# Designing a minibinder against a tick transposon protein

A tyrosine flanked by leucines marks the site studied here, on a helix of a transposon protein from the tick Rhipicephalus. The target sequence may represent a single domain, and the binder was a helical protein of 63 residues. Every structure and binding outcome below was computed, with no experimental measurement behind it.

Target sequence: MTARDLDTCFRFVSQATGTMLCTLEWVDYPWLPGVRKWRKKTLVIAALRRAVEKGSSRQVRLDRVAFLYCWLSSLNLLPVWTLFRFTVAVAKAGGYKAAHLVEHMASALKVLGHRTTSTVTEDKTAVYGCILVDDPEPRAPAHVICVCLWCKLPYMAVYAPNEKIHSDLGVLLAAVLDCDPRRQVCGIYDDLDSARTKALYDALLLSHGSKPVERSLREMN

Starting binder: SKEFPFSQAEDLYLNAGEWSKKDFRDFIQDLEDFLEDNPNASQQMVDLSKFLIELAKDLKSKV

Here is the predicted structure of the unmutated complex.
Amino acid sequence: MTARDLDTCFRFVSQATGTMLCTLEWVDYPWLPGVRKWRKKTLVIAALRRAVEKGSSRQVRLDRVAFLYCWLSSLNLLPVWTLFRFTVAVAKAGGYKAAHLVEHMASALKVLGHRTTSTVTEDKTAVYGCILVDDPEPRAPAHVICVCLWCKLPYMAVYAPNEKIHSDLGVLLAAVLDCDPRRQVCGIYDDLDSARTKALYDALLLSHGSKPVERSLREMN
Amino acid sequence: SKEFPFSQAEDLYLNAGEWSKKDFRDFIQDLEDFLEDNPNASQQMVDLSKFLIELAKDLKSKV
Repeated sequence: MTARDLDTCFRFVSQATGTMLCTLEWVDYPWLPGVRKWRKKTLVIAALRRAVEKGSSRQVRLDRVAFLYCWLSSLNLLPVWTLFRFTVAVAKAGGYKAAHLVEHMASALKVLGHRTTSTVTEDKTAVYGCILVDDPEPRAPAHVICVCLWCKLPYMAVYAPNEKIHSDLGVLLAAVLDCDPRRQVCGIYDDLDSARTKALYDALLLSHGSKPVERSLREMN
Repeated sequence: SKEFPFSQAEDLYLNAGEWSKKDFRDFIQDLEDFLEDNPNASQQMVDLSKFLIELAKDLKSKV
């Protein structure tokens, strides 16, 4: 993990409002700075960056960054998500164990020869995962993979800005989705809320929007 | 500004049969407040909100 990796993460952290930063107080991690003791947002962000940097080992620092990416995901602060629909078979078999899915994805990348760190957080509606691929090449940037699985929707969203990992991610998604992932892409969205909106709309249309009355009216026009 | 009620919309998708008339009424109000407070919401979000209002009204009438 490089200083450039921290710069990238903290560009997103800097977009958080003071109210968003206060949500860090809901997490009982001793390394997190107290948010309310700082009078300014910029001081909170600087304290948070120092808290990541003070991690005693590379692994601890990666764990802290992975947590921050999960937190950024939950606040809709990461751009460009690809939305995937689970097949009926996959939804029945594994959709309810979303945290295990993230761990399985991280383990599959390790089998492919990658060094990974992963973290999972959750709230009442979603599971947020981050996998950091930090291969032992000197000065190479880490590759970030974030995933979001909504507890009540048969959909998954993926944030993976570094194109170099996309081939291996495609192999792994094929296994997770039990099909060619390109056939399960619902779209690419500017933020996670847009992906969630599409997932919800499509789920509702499949359940309610195909009512015979609505279909009949559409056909008459 | 009022935020889109994702959690309630997802619950409607999965558990609409467990909702009372009050649950539907409150949800419709939340969606109307969202639309009023967010005139610059994306067309996708506006379309979803309007669809959900009509769906919730229809389902409420059947409770």

In the starting model, binder helix 3 laid L48 and F51 against that tyrosine, target Y201. From helix 1, F6 met target D193, R196 and T197, while E10 formed a salt bridge with R196. All residues numbered above 63 belong to the target.

A script chose the substitutions. Each design was built on and compared with the reference, meaning the best design so far.

## Design 1: L14→I/Q44→H/L48→V

L14→I/Q44→H/L48→V was predicted to be unfavorable for binding. I14 still met target K152, but H44 lacked glutamine's hydrogen bond to the S194 backbone. Where L48 had packed against T197, L200 and Y201, the shorter valine only grazed T197 and Y201, suggesting an underfilled interface. The starting binder remained the reference.

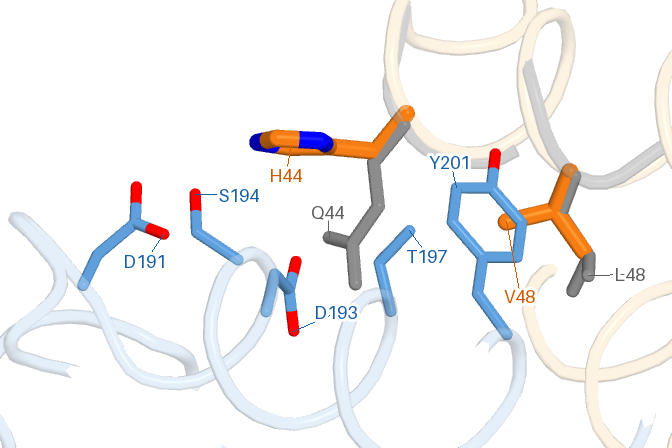
Q44→H/L48→V near target S194, T197 and Y201, with the old binder overlaid on the new pose; old side chains are gray, new ones orange and target residues blue. Each close-up shows one of several predicted models, with close polar atoms joined by dashes; the discussion ignores those that don't recur across predictions.

## Design 2: F6→W/E10→W/Y13→L

Introduced into the reference, F6→W/E10→W/Y13→L produced a large loss in predicted binding. No reliable pose emerged. The substitutions enlarged F6, removed the charge paired with target R196, and took away the ring lying against L153, P154, A203 and L204. Any could have mattered, and none was kept.

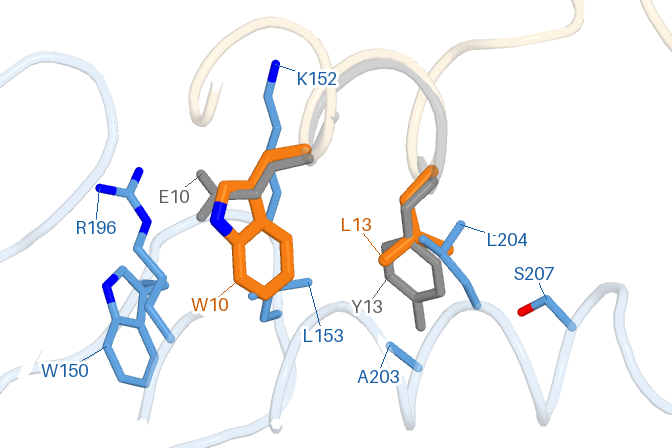
E10→W/Y13→L laid onto the earlier pose, near target L153, R196 and L204.

## Design 3: A9→M/L48→F/F51→L

The binder bearing A9→M/L48→F/F51→L was predicted to engage the target far more tightly than the reference did. The pose shifted. M9 reached target Y201 as well as L200, and F48 moved toward Y189, S194 and K198 while retaining T197. L51 kept only Y201, and E10 lost its salt bridge. New nonpolar packing, including binder L12 against L204, may have outweighed those losses. This design became the reference.

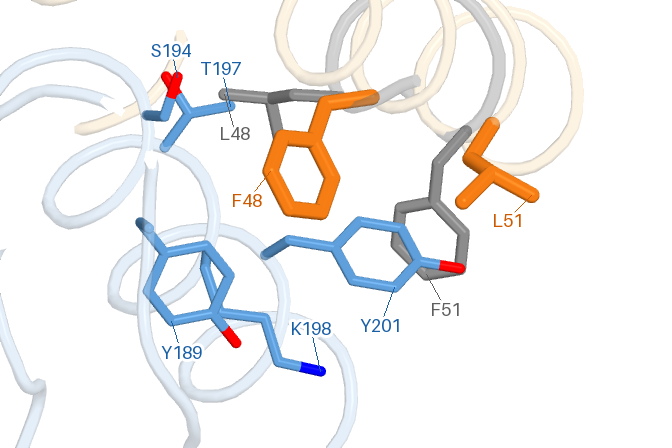
L48→F/F51→L near target Y189, T197 and Y201, with the old binder overlaid on the new pose.

## Design 4: F6→L/E10→V/F48→W

Bearing F6→L/E10→V/F48→W, the binder was expected to bind much less strongly. It could not be placed with confidence. Leucine may have covered target R196, T197 and L200 less well than F6, and tryptophan may have crowded the space beside S194 and K198. The reference stood.

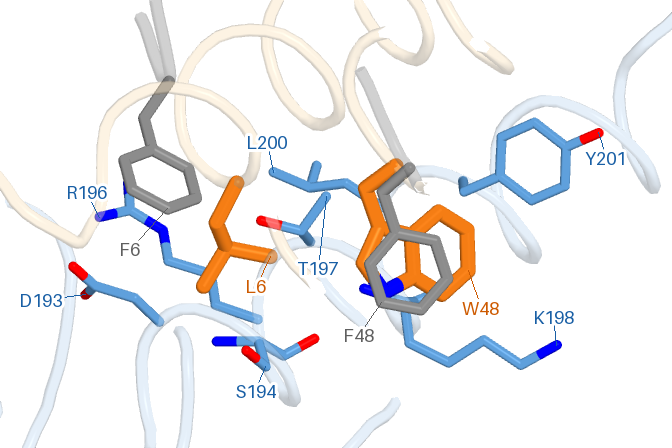
F6→L/F48→W laid onto the earlier pose, near target R196, T197 and K198.

## Design 5: F6→Y/M9→A/Q43→K

F6→Y/M9→A/Q43→K was strongly unfavorable in the prediction. Y6 made hydrogen bonds to target T197 and the D193 backbone, and new salt bridges appeared. However, the pose shifted, position 9 lost Y201, and binder Q44 left Y189 and D190. Position 43 made no lasting contact either way. Added polar contacts evidently did not guarantee a better interface, and the design was dropped.

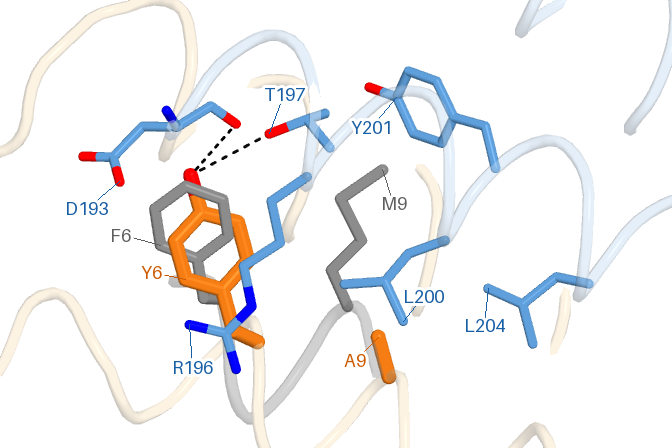
F6→Y/M9→A beside target D193, T197, L200 and Y201.

## Design 6: F6→W/M9→A/S61→A

In the reference background, F6→W/M9→A/S61→A caused a large drop in computed binding. W6 touched the same target residues as F6, and position 61 stayed clear of the interface. As in design 5, the pose moved, A9 fell short of Y201, and Q44 lost Y189 and D190. Both designs paired a larger ring with a smaller residue at position 9, so the two effects could not be separated. The reference was unchanged.

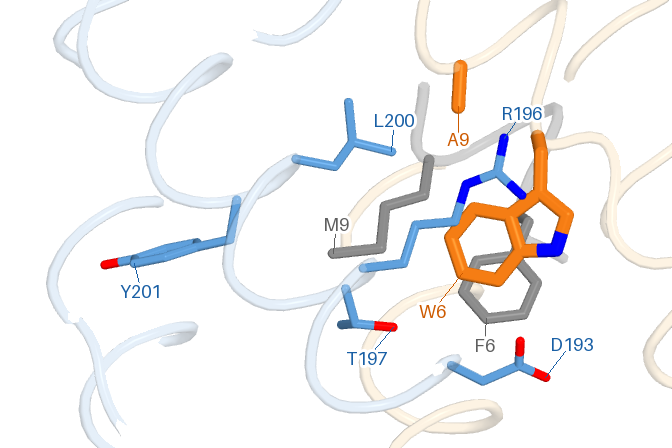
F6→W/M9→A beside target R196, L200 and Y201.

## Design 7: F6→L/E10→Q/Q44→K

With F6→L/E10→Q/Q44→K, the modelled binder held the target far less tightly than the reference did. Its placement was uncertain. The F6 ring was gone, as was the glutamine that had hydrogen-bonded to the target D190 backbone. Neutralizing E10 beside K152 may also have cost electrostatic attraction. Nothing was carried forward.

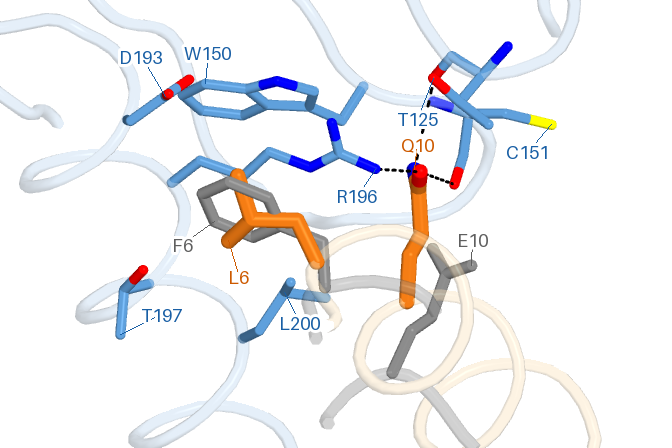
F6→L/E10→Q with target D193, R196 and L200.

## Design 8: E10→F/L14→F/L55→G

Carrying E10→F/L14→F/L55→G, the binder was predicted to bind much more weakly. No dependable pose was found. Bulky rings replaced two residues that had met target K152. Glycine removed the side chain packed against Y201, L204 and L205, and could also have destabilized helix 3. The design was set aside.

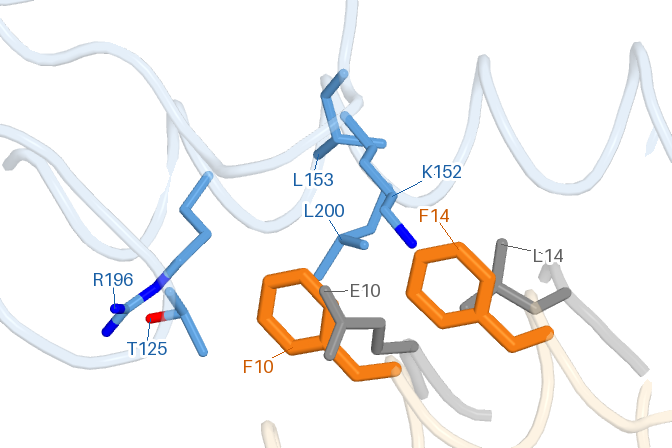
E10→F/L14→F with target K152, L153 and R196.

## Design 9: F6→L/L12→Q/F48→Q

F6→L/L12→Q/F48→Q proved highly unfavorable for modelled binding. The complex had no well-defined arrangement. Besides shrinking F6, the substitutions put polar amides where L12 had met target L204 and F48 had met Y189 and T197, plausibly weakening hydrophobic packing. Design 3 remained the reference.

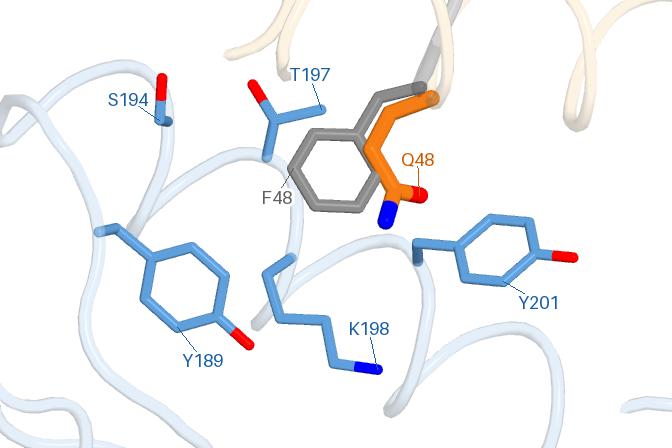
F48→Q laid onto the earlier pose, near target Y189, T197 and K198.

## Design 10: M9→A/F48→L/E54→L

Introduced into the reference, M9→A/F48→L/E54→L produced a gain in predicted binding. The pose shifted, with L48 back on target T197, L200 and Y201 and A9 only brushing L200 and L204. E54 had lacked a steady partner, whereas L54 reached S216, L217 and M220, a largely nonpolar patch suited to leucine. E10 regained its R196 salt bridge, and the L12 backbone hydrogen-bonded to H208.

This design became the reference. The new patch was a plausible source of the gain, though E54→L was never tested alone. Alanine at position 9 was evidently acceptable in this context.

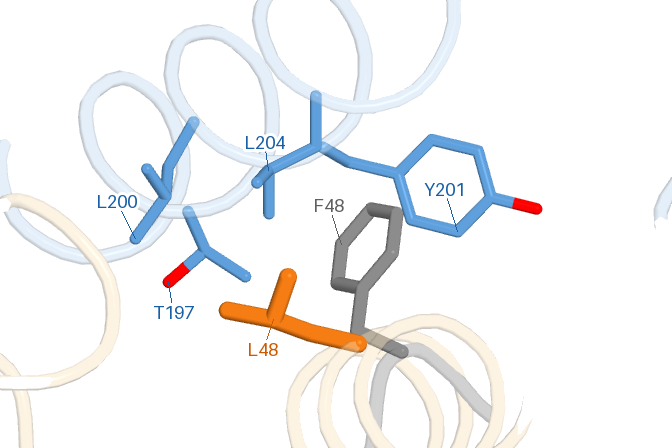
F48→L near target T197, L200 and Y201, with the old binder overlaid on the new pose.

## Design 11: Y13→F/Q44→R/L55→I

The binder bearing Y13→F/Q44→R/L55→I was predicted to engage the target less tightly than the reference did. F13 kept the backbone hydrogen bond to target H208 but lost L204, while I55 retained leucine's partners. R44 touched Y189 and S194, giving up T197 and the hydrogen bonds to S194. Those losses may explain the decline, and the reference stayed.

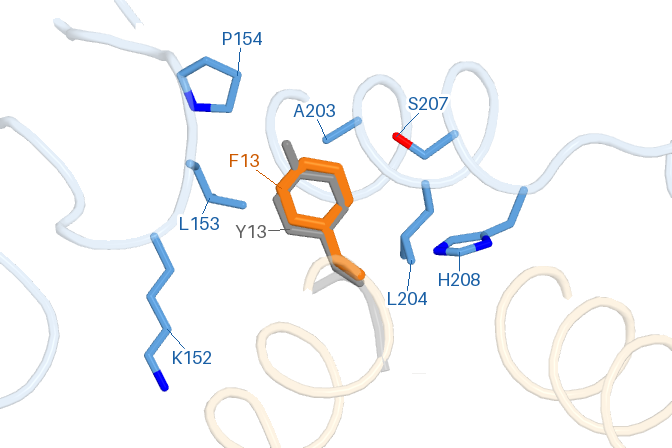
Y13→F beside target L153, L204 and H208.

## Design 12: P5→V/Q44→M/L51→F

Bearing P5→V/Q44→M/L51→F, the binder was expected to bind more strongly. L51 had touched target Y201 and L217, and the broader phenylalanine added L204 and L205. M44 packed along D193, S194 and T197, so glutamine's hydrogen bonds appeared dispensable. Position 5 made no steady contact before or after.

Binder K2 and E3 gained salt bridges to D193 and R196, respectively, although L48 lost T197 and L200. Fuller coverage of the target's leucines may have helped, and all three substitutions passed into the new reference.

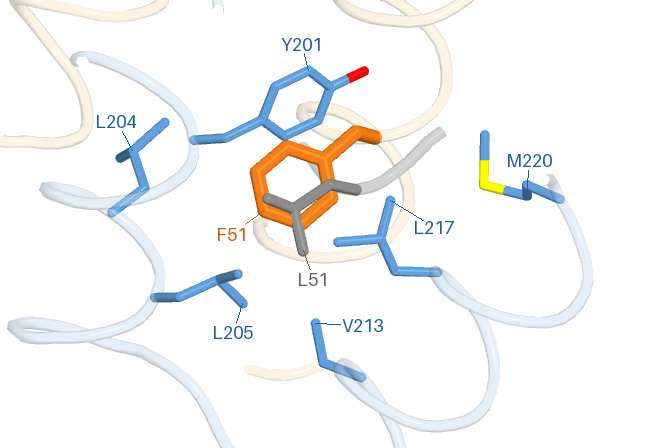
L51→F beside target Y201, L204, L205 and L217.

## Design 13: E10→D/M45→A/L59→R

E10→D/M45→A/L59→R was computed to be unfavorable. D10 kept the salt bridge to target R196, and R59 added a hydrogen bond to H208. A45 lost a marginal contact with T197, and binder M44 slipped off S194. These modest changes did not clearly explain the result. The design was not kept.

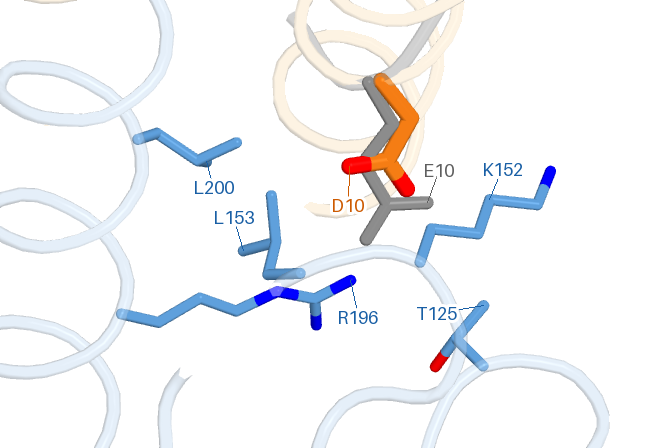
E10→D beside target K152 and R196.

## Design 14: A9→L/L14→F/G17→V

Placed in the reference, A9→L/L14→F/G17→V brought a large loss in expected binding. No trustworthy pose resulted. The substitutions added bulk facing target L200, K152 and H208, respectively. Crowding was possible, although position 9 had accommodated methionine in another pose. The reference was retained.

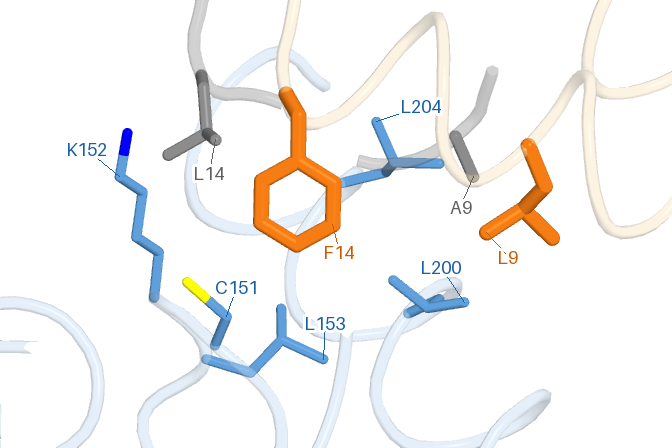
A9→L/L14→F with target K152, L200 and L204.

## Design 15: E10→W/F51→R/L59→H

With E10→W/F51→R/L59→H, the binder was predicted to hold the target far less tightly than the reference did. The pose could not be established. Tryptophan could not form the R196 salt bridge, and arginine brought charge to the position facing Y201, L204, L205 and L217, where burial would probably be costly. The substitutions were discarded.

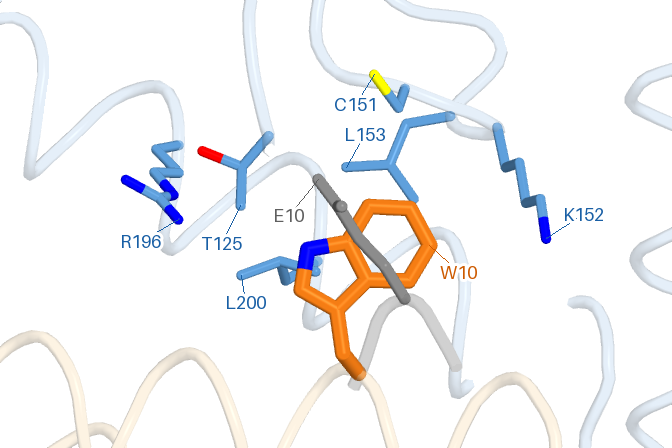
E10→W with target K152, L153 and R196.

## The final design

Design 12 was the best overall, with a confidently modelled interface and far better predicted binding than the start. Positions 9, 48 and 51 had returned to their original residues, leaving P5→V/Q44→M/E54→L as the net change.

Final binder: SKEFVFSQAEDLYLNAGEWSKKDFRDFIQDLEDFLEDNPNASQMMVDLSKFLILLAKDLKSKV

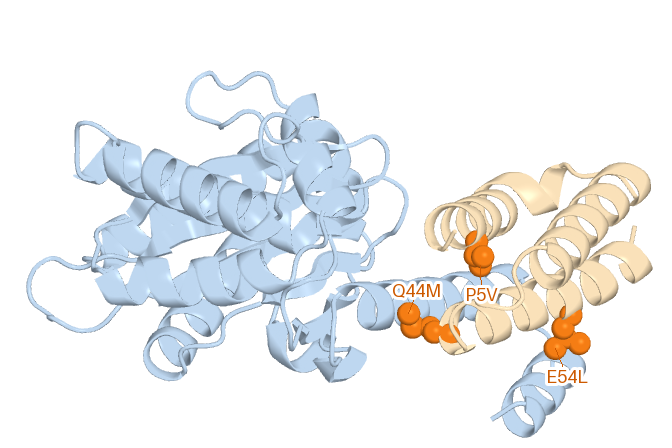
The final complex, with the target pale blue, the binder pale orange and side chains that differ from the start as orange spheres.

## What this target wants

The predictions favored broad nonpolar coverage from binder helix 3: L48 and F51 on target Y201, with F51 and L55 covering L204. Methionine suited position 44 beside T197, and leucine suited position 54 near S216.

On helix 1, they favored F6 against R196 and L200, a small A9, and L12 and Y13 against L204 with their backbones hydrogen-bonded to H208. Polar support came from binder E3 and E10 at R196, K2 at D193, and D58 at S210.

Every design that replaced F6 or E10 fared worse. The predictions also argued against extra bulk near K152, charged or polar residues in the hydrophobic contacts, and very small side chains at positions 48 and 55. Because substitutions always came in groups, these preferences remained inferences about combinations.